# Nanobody substitutions against a DUF86 domain-containing protein

The target is a DUF86 domain-containing protein from Methylocystaceae.

Target sequence: MRRKTPLAPVGHMLESAVLALSYVEGMSKDDFVADRRTRQAVVMNLLIIGEMAGRLARDHNEFCAKYPDAPWLKMTSMRNRIAHGYFELDLDIVWDTVNYSLPELIAFLEPIHKELLRQDSRC

Starting nanobody, numbered sequentially along the chain: EVQLVESGGGLVEAGGSLRLSCVASGLELFLYNMAWFRQVPGQEREFVSHIRAPGGRTYYADSVKGRFTISRDNAKNAMYLQMNELKPDDTAVYYCAAVHVTVPSSYWPQSDYFWGQGTQVTVSS

All structures and binding effects here are computed predictions, not experimental measurements.

## CDR2 and nearby CDR3 positions

The first design combines P54->G, G56->D, H100->P and S106->V in the binder, and is predicted to reduce affinity sharply. Originally, P54 rests against target L19 and H100 hydrogen-bonds to target E110, a bond that proline's side chain cannot make. The variant has no reliable pose, so the cause remains uncertain.

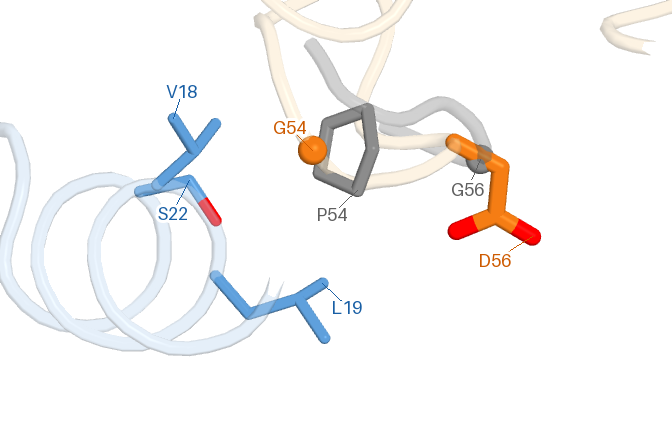
P54->G and G56->D near target V18, L19 and S22, with old side chains gray, new ones orange and target residues blue. Dashes in these pictures mark polar contacts in a single prediction; a bond that most other predictions lack is treated as absent in the text.

The G55->L substitution reduces predicted affinity. Glycine has no steady contact here, whereas leucine packs against target L19. That hydrophobic pairing looks reasonable and does not explain the loss.

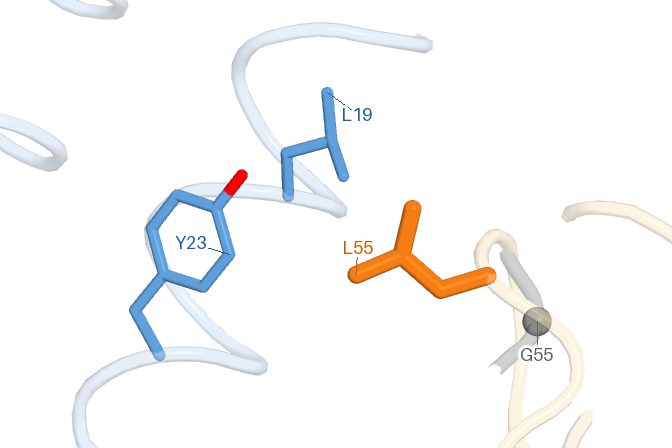
G55->L beside target L19 and Y23.

Per the model, D112->Y probably does not alter affinity. Neither side chain at this CDR3 position keeps contact with the target, so the starting nanobody remains the best design so far.

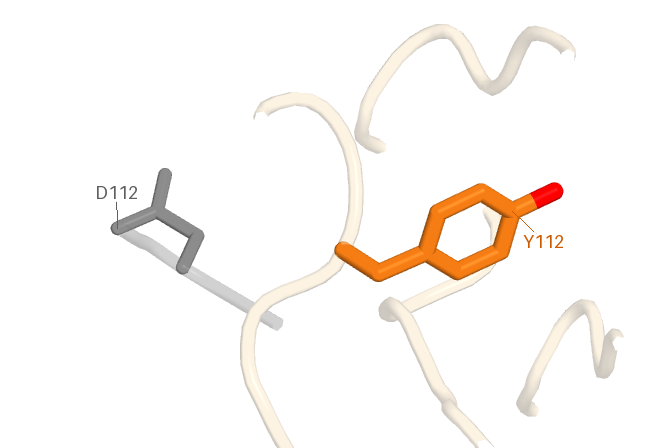
D112->Y, with the old binder laid onto the new pose and no target residue close enough to draw.

In terms of predicted binding, P54->G with Y107->S is an improvement, and both are carried forward. Position 54 trades proline's packing on target L19 for a backbone hydrogen bond to target S22, perhaps because glycine frees the loop. Position 107 makes no steady contact before or after, but its contribution cannot be separated.

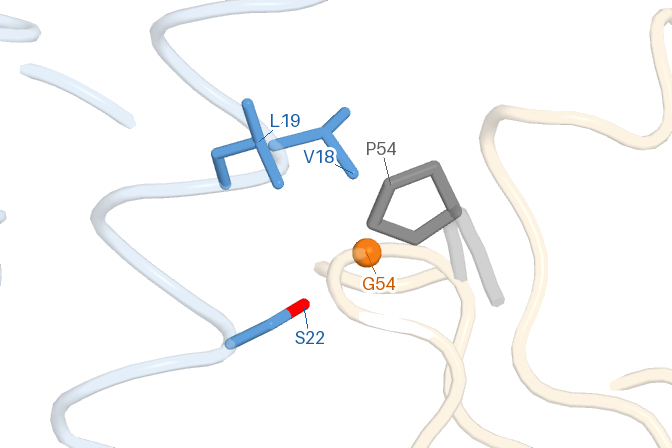
P54->G near target V18, L19 and S22.

With G55->L made on this new background, predicted affinity improves, and the leucine is kept. Where glycine only grazes target L19, leucine packs against target L19, S22 and Y23 and hydrogen-bonds to S22 through its backbone. Binder G54 loses its bond to that serine, while R57 gains a salt bridge to target E25. The same substitution was unfavorable earlier, so context matters: the neighboring glycine may let leucine settle against the helix.

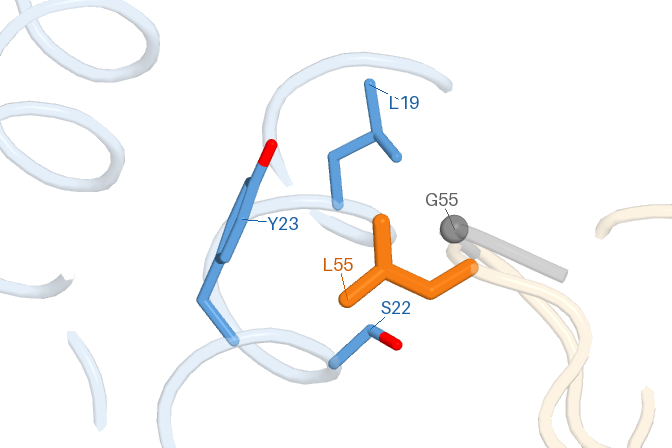
G55->L against target L19, S22 and Y23.

## Around target E25 and the CDR1 contacts

The design with R52->A and R57->N is predicted to bind more weakly than the best design so far. Both arginines form salt bridges with target E25, and R57 also hydrogen-bonds to the backbone of target S22. Their shorter, uncharged replacements make no steady contact, which probably leaves the glutamate without a partner.

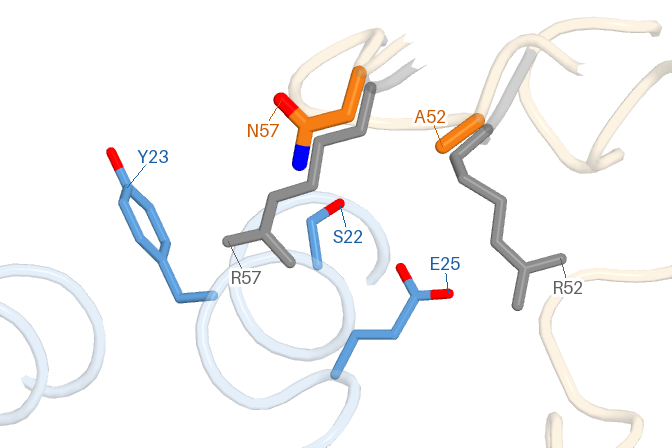
R57->N and R52->A near target S22, Y23 and E25.

Together, G26->L, E28->W, R52->L and T102->D greatly reduce predicted affinity. Beforehand, the G26 backbone bonds to target K114, E28 to target H113, and R52 to target E25, while T102 packs against target P103 and I106. Aspartate would plausibly suit that last, nonpolar patch poorly, but no dependable pose emerges to test the idea.

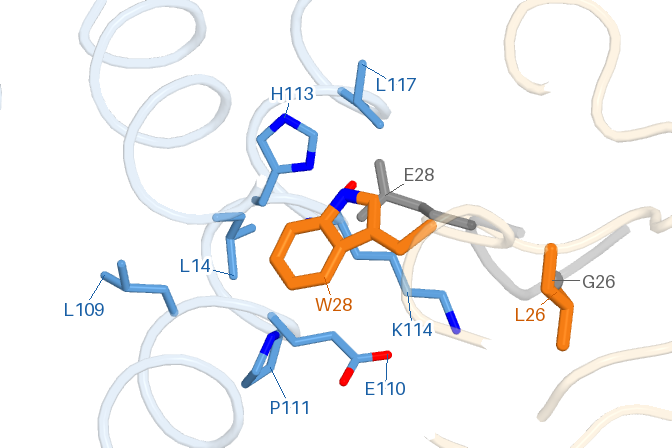
E28->W and G26->L, laid onto the earlier design's pose, near target E110, H113, K114 and L117.

Per the model, L31->R with R52->K probably lowers affinity a great deal. L31 normally packs against target L14 and E110, and R52 pairs with target E25. Lysine preserves the charge at 52, whereas arginine at 31 brings charge to a partly hydrophobic site. Without a trustworthy pose, either could be responsible.

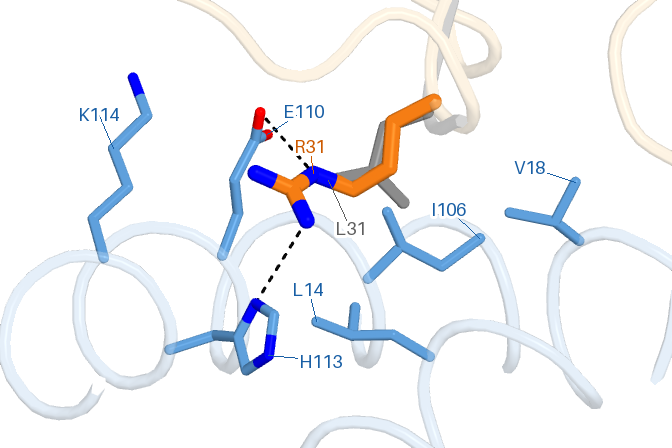
L31->R near target L14, V18, I106 and E110.

Combining L31->H, G54->K, H100->N and S105->N is a large step backward in predicted binding, again with an unresolved pose. The substitutions replace the leucine against target L14 and the histidine bonded to target E110, while S105 only brushes target E25. Lysine may also crowd the space between position 54 and target V18, L19 and S22.

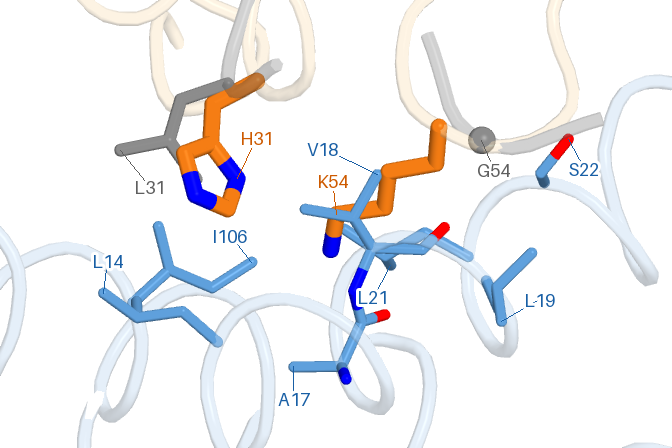
L31->H and G54->K, laid onto the earlier design's pose, near target L14, V18, L19 and S22.

With R52->N and Y59->E, predicted affinity is essentially unaltered, and neither is kept. Asparagine replaces the salt bridge to target E25 with a hydrogen bond. Position 59 loses its faint contact with that glutamate, and binder L55 stops packing on target S22. A neutral donor at 52 apparently suffices, at least with R57 present.

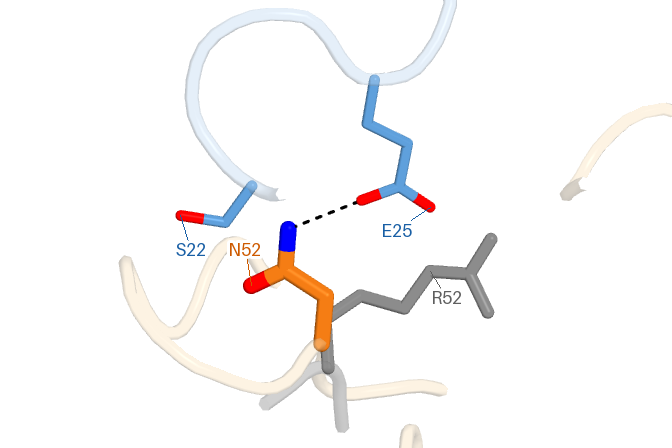
R52->N near target S22 and E25.

## Position 55, CDR1 and CDR3

L55->I is predicted to be an affinity-neutral change, so leucine stays. Isoleucine retains the backbone bond to target S22 and the packing on target Y23, but no longer packs on target L19 or S22. Binder R57 gains a bond to the backbone of target E25, possibly compensating, while F30 loses contact with target H113.

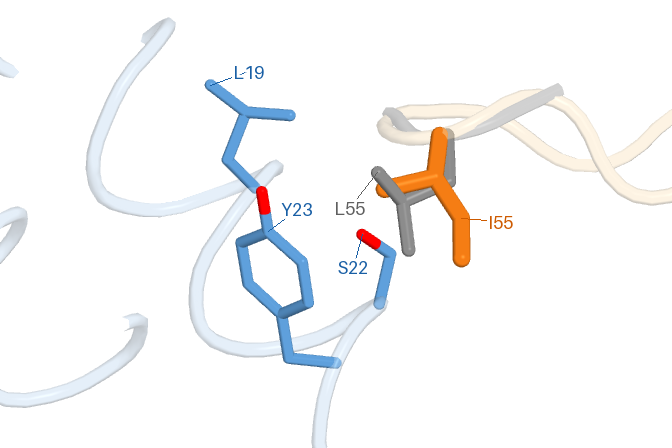
L55->I beside target L19, S22 and Y23.

The substitutions G26->W, E28->L, F30->W and S105->R together reduce predicted affinity. W26 keeps the backbone bond to target K114, and position 105 still only skims target E25. Leucine at 28 adds packing on target K114 but forfeits the hydrogen bond to target H113. W30 holds target L14 and E15 yet loses H113, and binder L31 slips off target L14. Extra hydrophobic surface seems a poor exchange for the original fit.

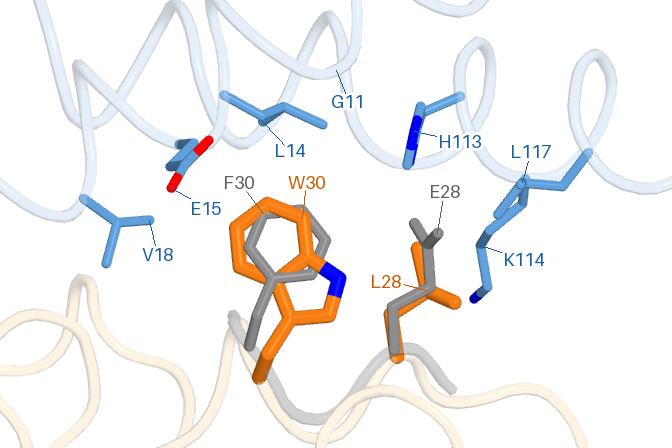
F30->W and E28->L near target L14, E15, H113, K114 and L117.

Per the model, the combination of P104->R, S105->N, S106->G and D112->Y probably boosts affinity, and all four are carried forward. Proline at 104 has no steady contact, whereas the long arginine hydrogen-bonds to target N99. Binder Y32 also gains a hydrogen bond to target E110. N105 loses serine's faint contact with target E25, and positions 106 and 112 stay clear of the target. The new bonds are a plausible explanation, though no single substitution can be credited.

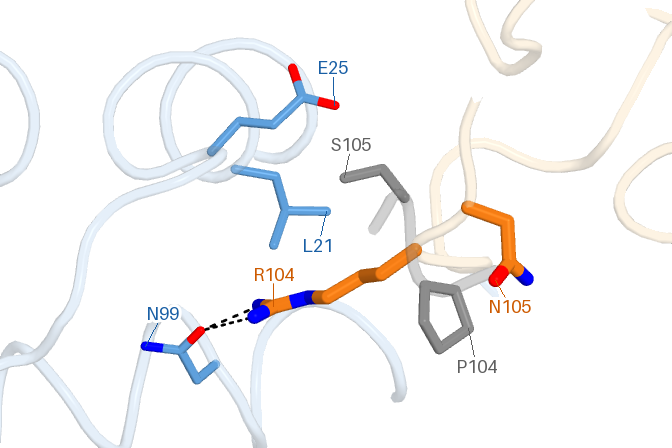
P104->R and S105->N near target L21, E25 and N99.

In terms of predicted binding, L55->Y falls far behind the best design so far. Tyrosine keeps the backbone bond to target S22 and the packing on target Y23, but loses the packing on target L19 and S22. Isoleucine gave up that same packing harmlessly, so the explanation may lie in the bulkier ring disturbing the loop: binder A53 loses its own backbone bond to target S22.

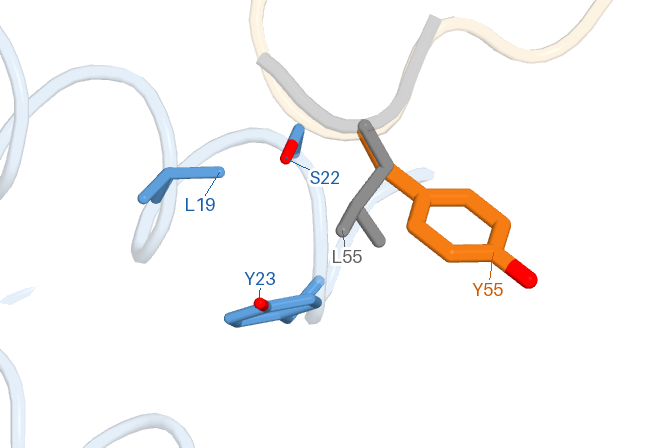
L55->Y beside target L19, S22 and Y23.

With E28->Y, R52->K, G54->S and L55->F, predicted affinity is severely compromised. These substitutions alter the residues facing target H113 and E25, along with the glycine and leucine beside target S22. Phenylalanine may crowd position 55, as suspected for tyrosine, but the pose is too uncertain to tell.

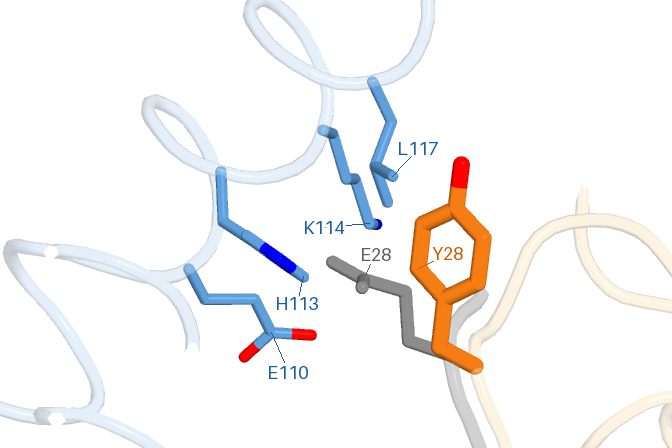
E28->Y near target E110, H113, K114 and L117.

The design with V103->I and P109->D is predicted to be affinity-neutral and is not kept. Neither CDR3 position makes steady contact before or after. Binder Y32 loses its hydrogen bond to target E110, suggesting that this bond is dispensable.

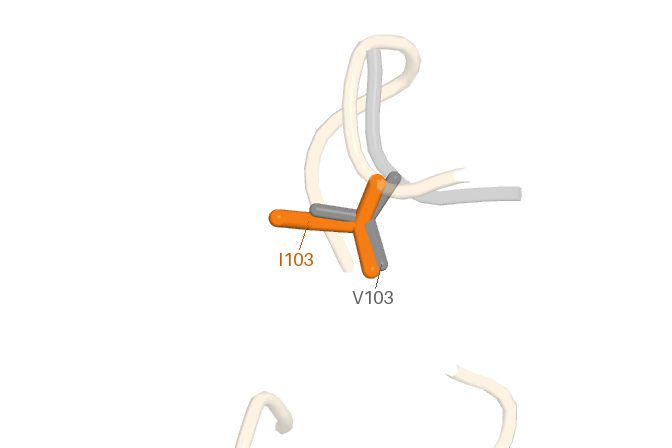
V103->I, with no target residue close enough to draw.

Together, E28->L, H100->P, V101->A and G106->V reduce predicted affinity. L28 still packs on target H113 but loses the hydrogen bond to it and the contact with target L117. P100 cannot bond to target E110, A101 reaches target V18 but no longer L21, and position 106 remains out of contact. CDR1 also rearranges: F30, L31 and Y32 gain packing on target L19, V18 and E110, respectively, while G26 loses target K114, F30 loses L14 and L31 loses E110. The new packing apparently does not repay these losses.

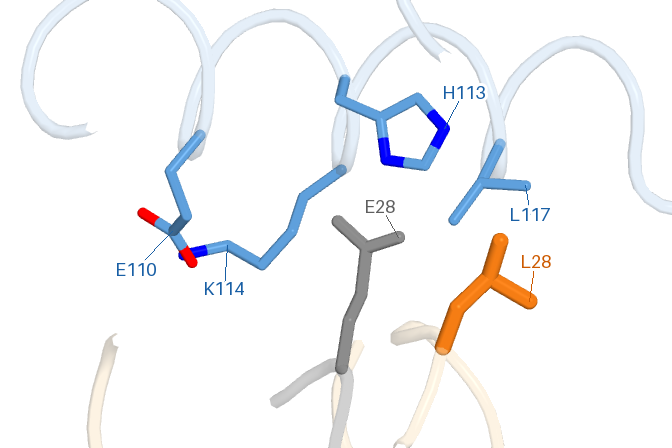
E28->L near target E110, H113, K114 and L117.

## What this target wants

The best design overall carries P54->G, G55->L, P104->R, S105->N, S106->G, Y107->S and D112->Y. It is predicted to bind far better than the starting nanobody, with a confidently modelled interface.

Final sequence: EVQLVESGGGLVEAGGSLRLSCVASGLELFLYNMAWFRQVPGQEREFVSHIRAGLGRTYYADSVKGRFTISRDNAKNAMYLQMNELKPDDTAVYYCAAVHVTVRNGSWPQSYYFWGQGTQVTVSS

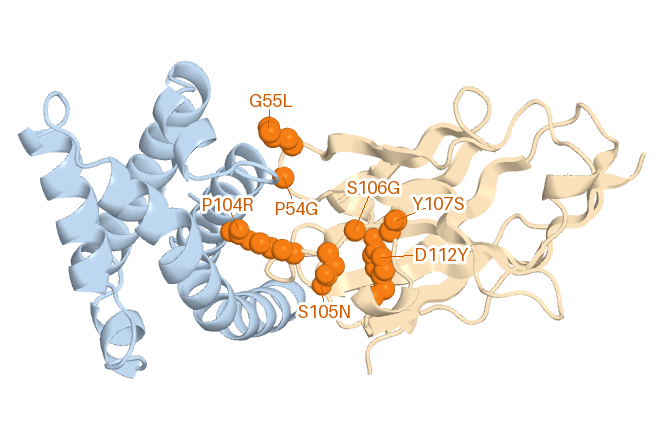
The whole final complex, with the target pale blue, the binder pale orange and side chains that differ from the start as orange spheres.

The predictions favor hydrophobic packing along the target's helices, bordered by hydrogen bonds. In CDR2, that means leucine or isoleucine at 55 against target Y23, with glycine at 54 and backbone bonds to target S22. Target E25 is best given a partner: arginine at 52, or asparagine when R57 is present.

In CDR1, the favored designs keep F30 and L31 against target L14, E28 bonded to target H113, and the G26 backbone bonded to target K114. In CDR3, they place H100 at target E110, V101 on target V18 and L21, T102 on target P103 and I106, and R104 within bonding reach of target N99. Most of this evidence comes from combined substitutions, so individual requirements are less certain.

The predictions argue against tyrosine at 55 and against removing both CDR2 arginines. More tentatively, they disfavor polar residues at 31 and the loss of hydrogen bonding at 28 or 100.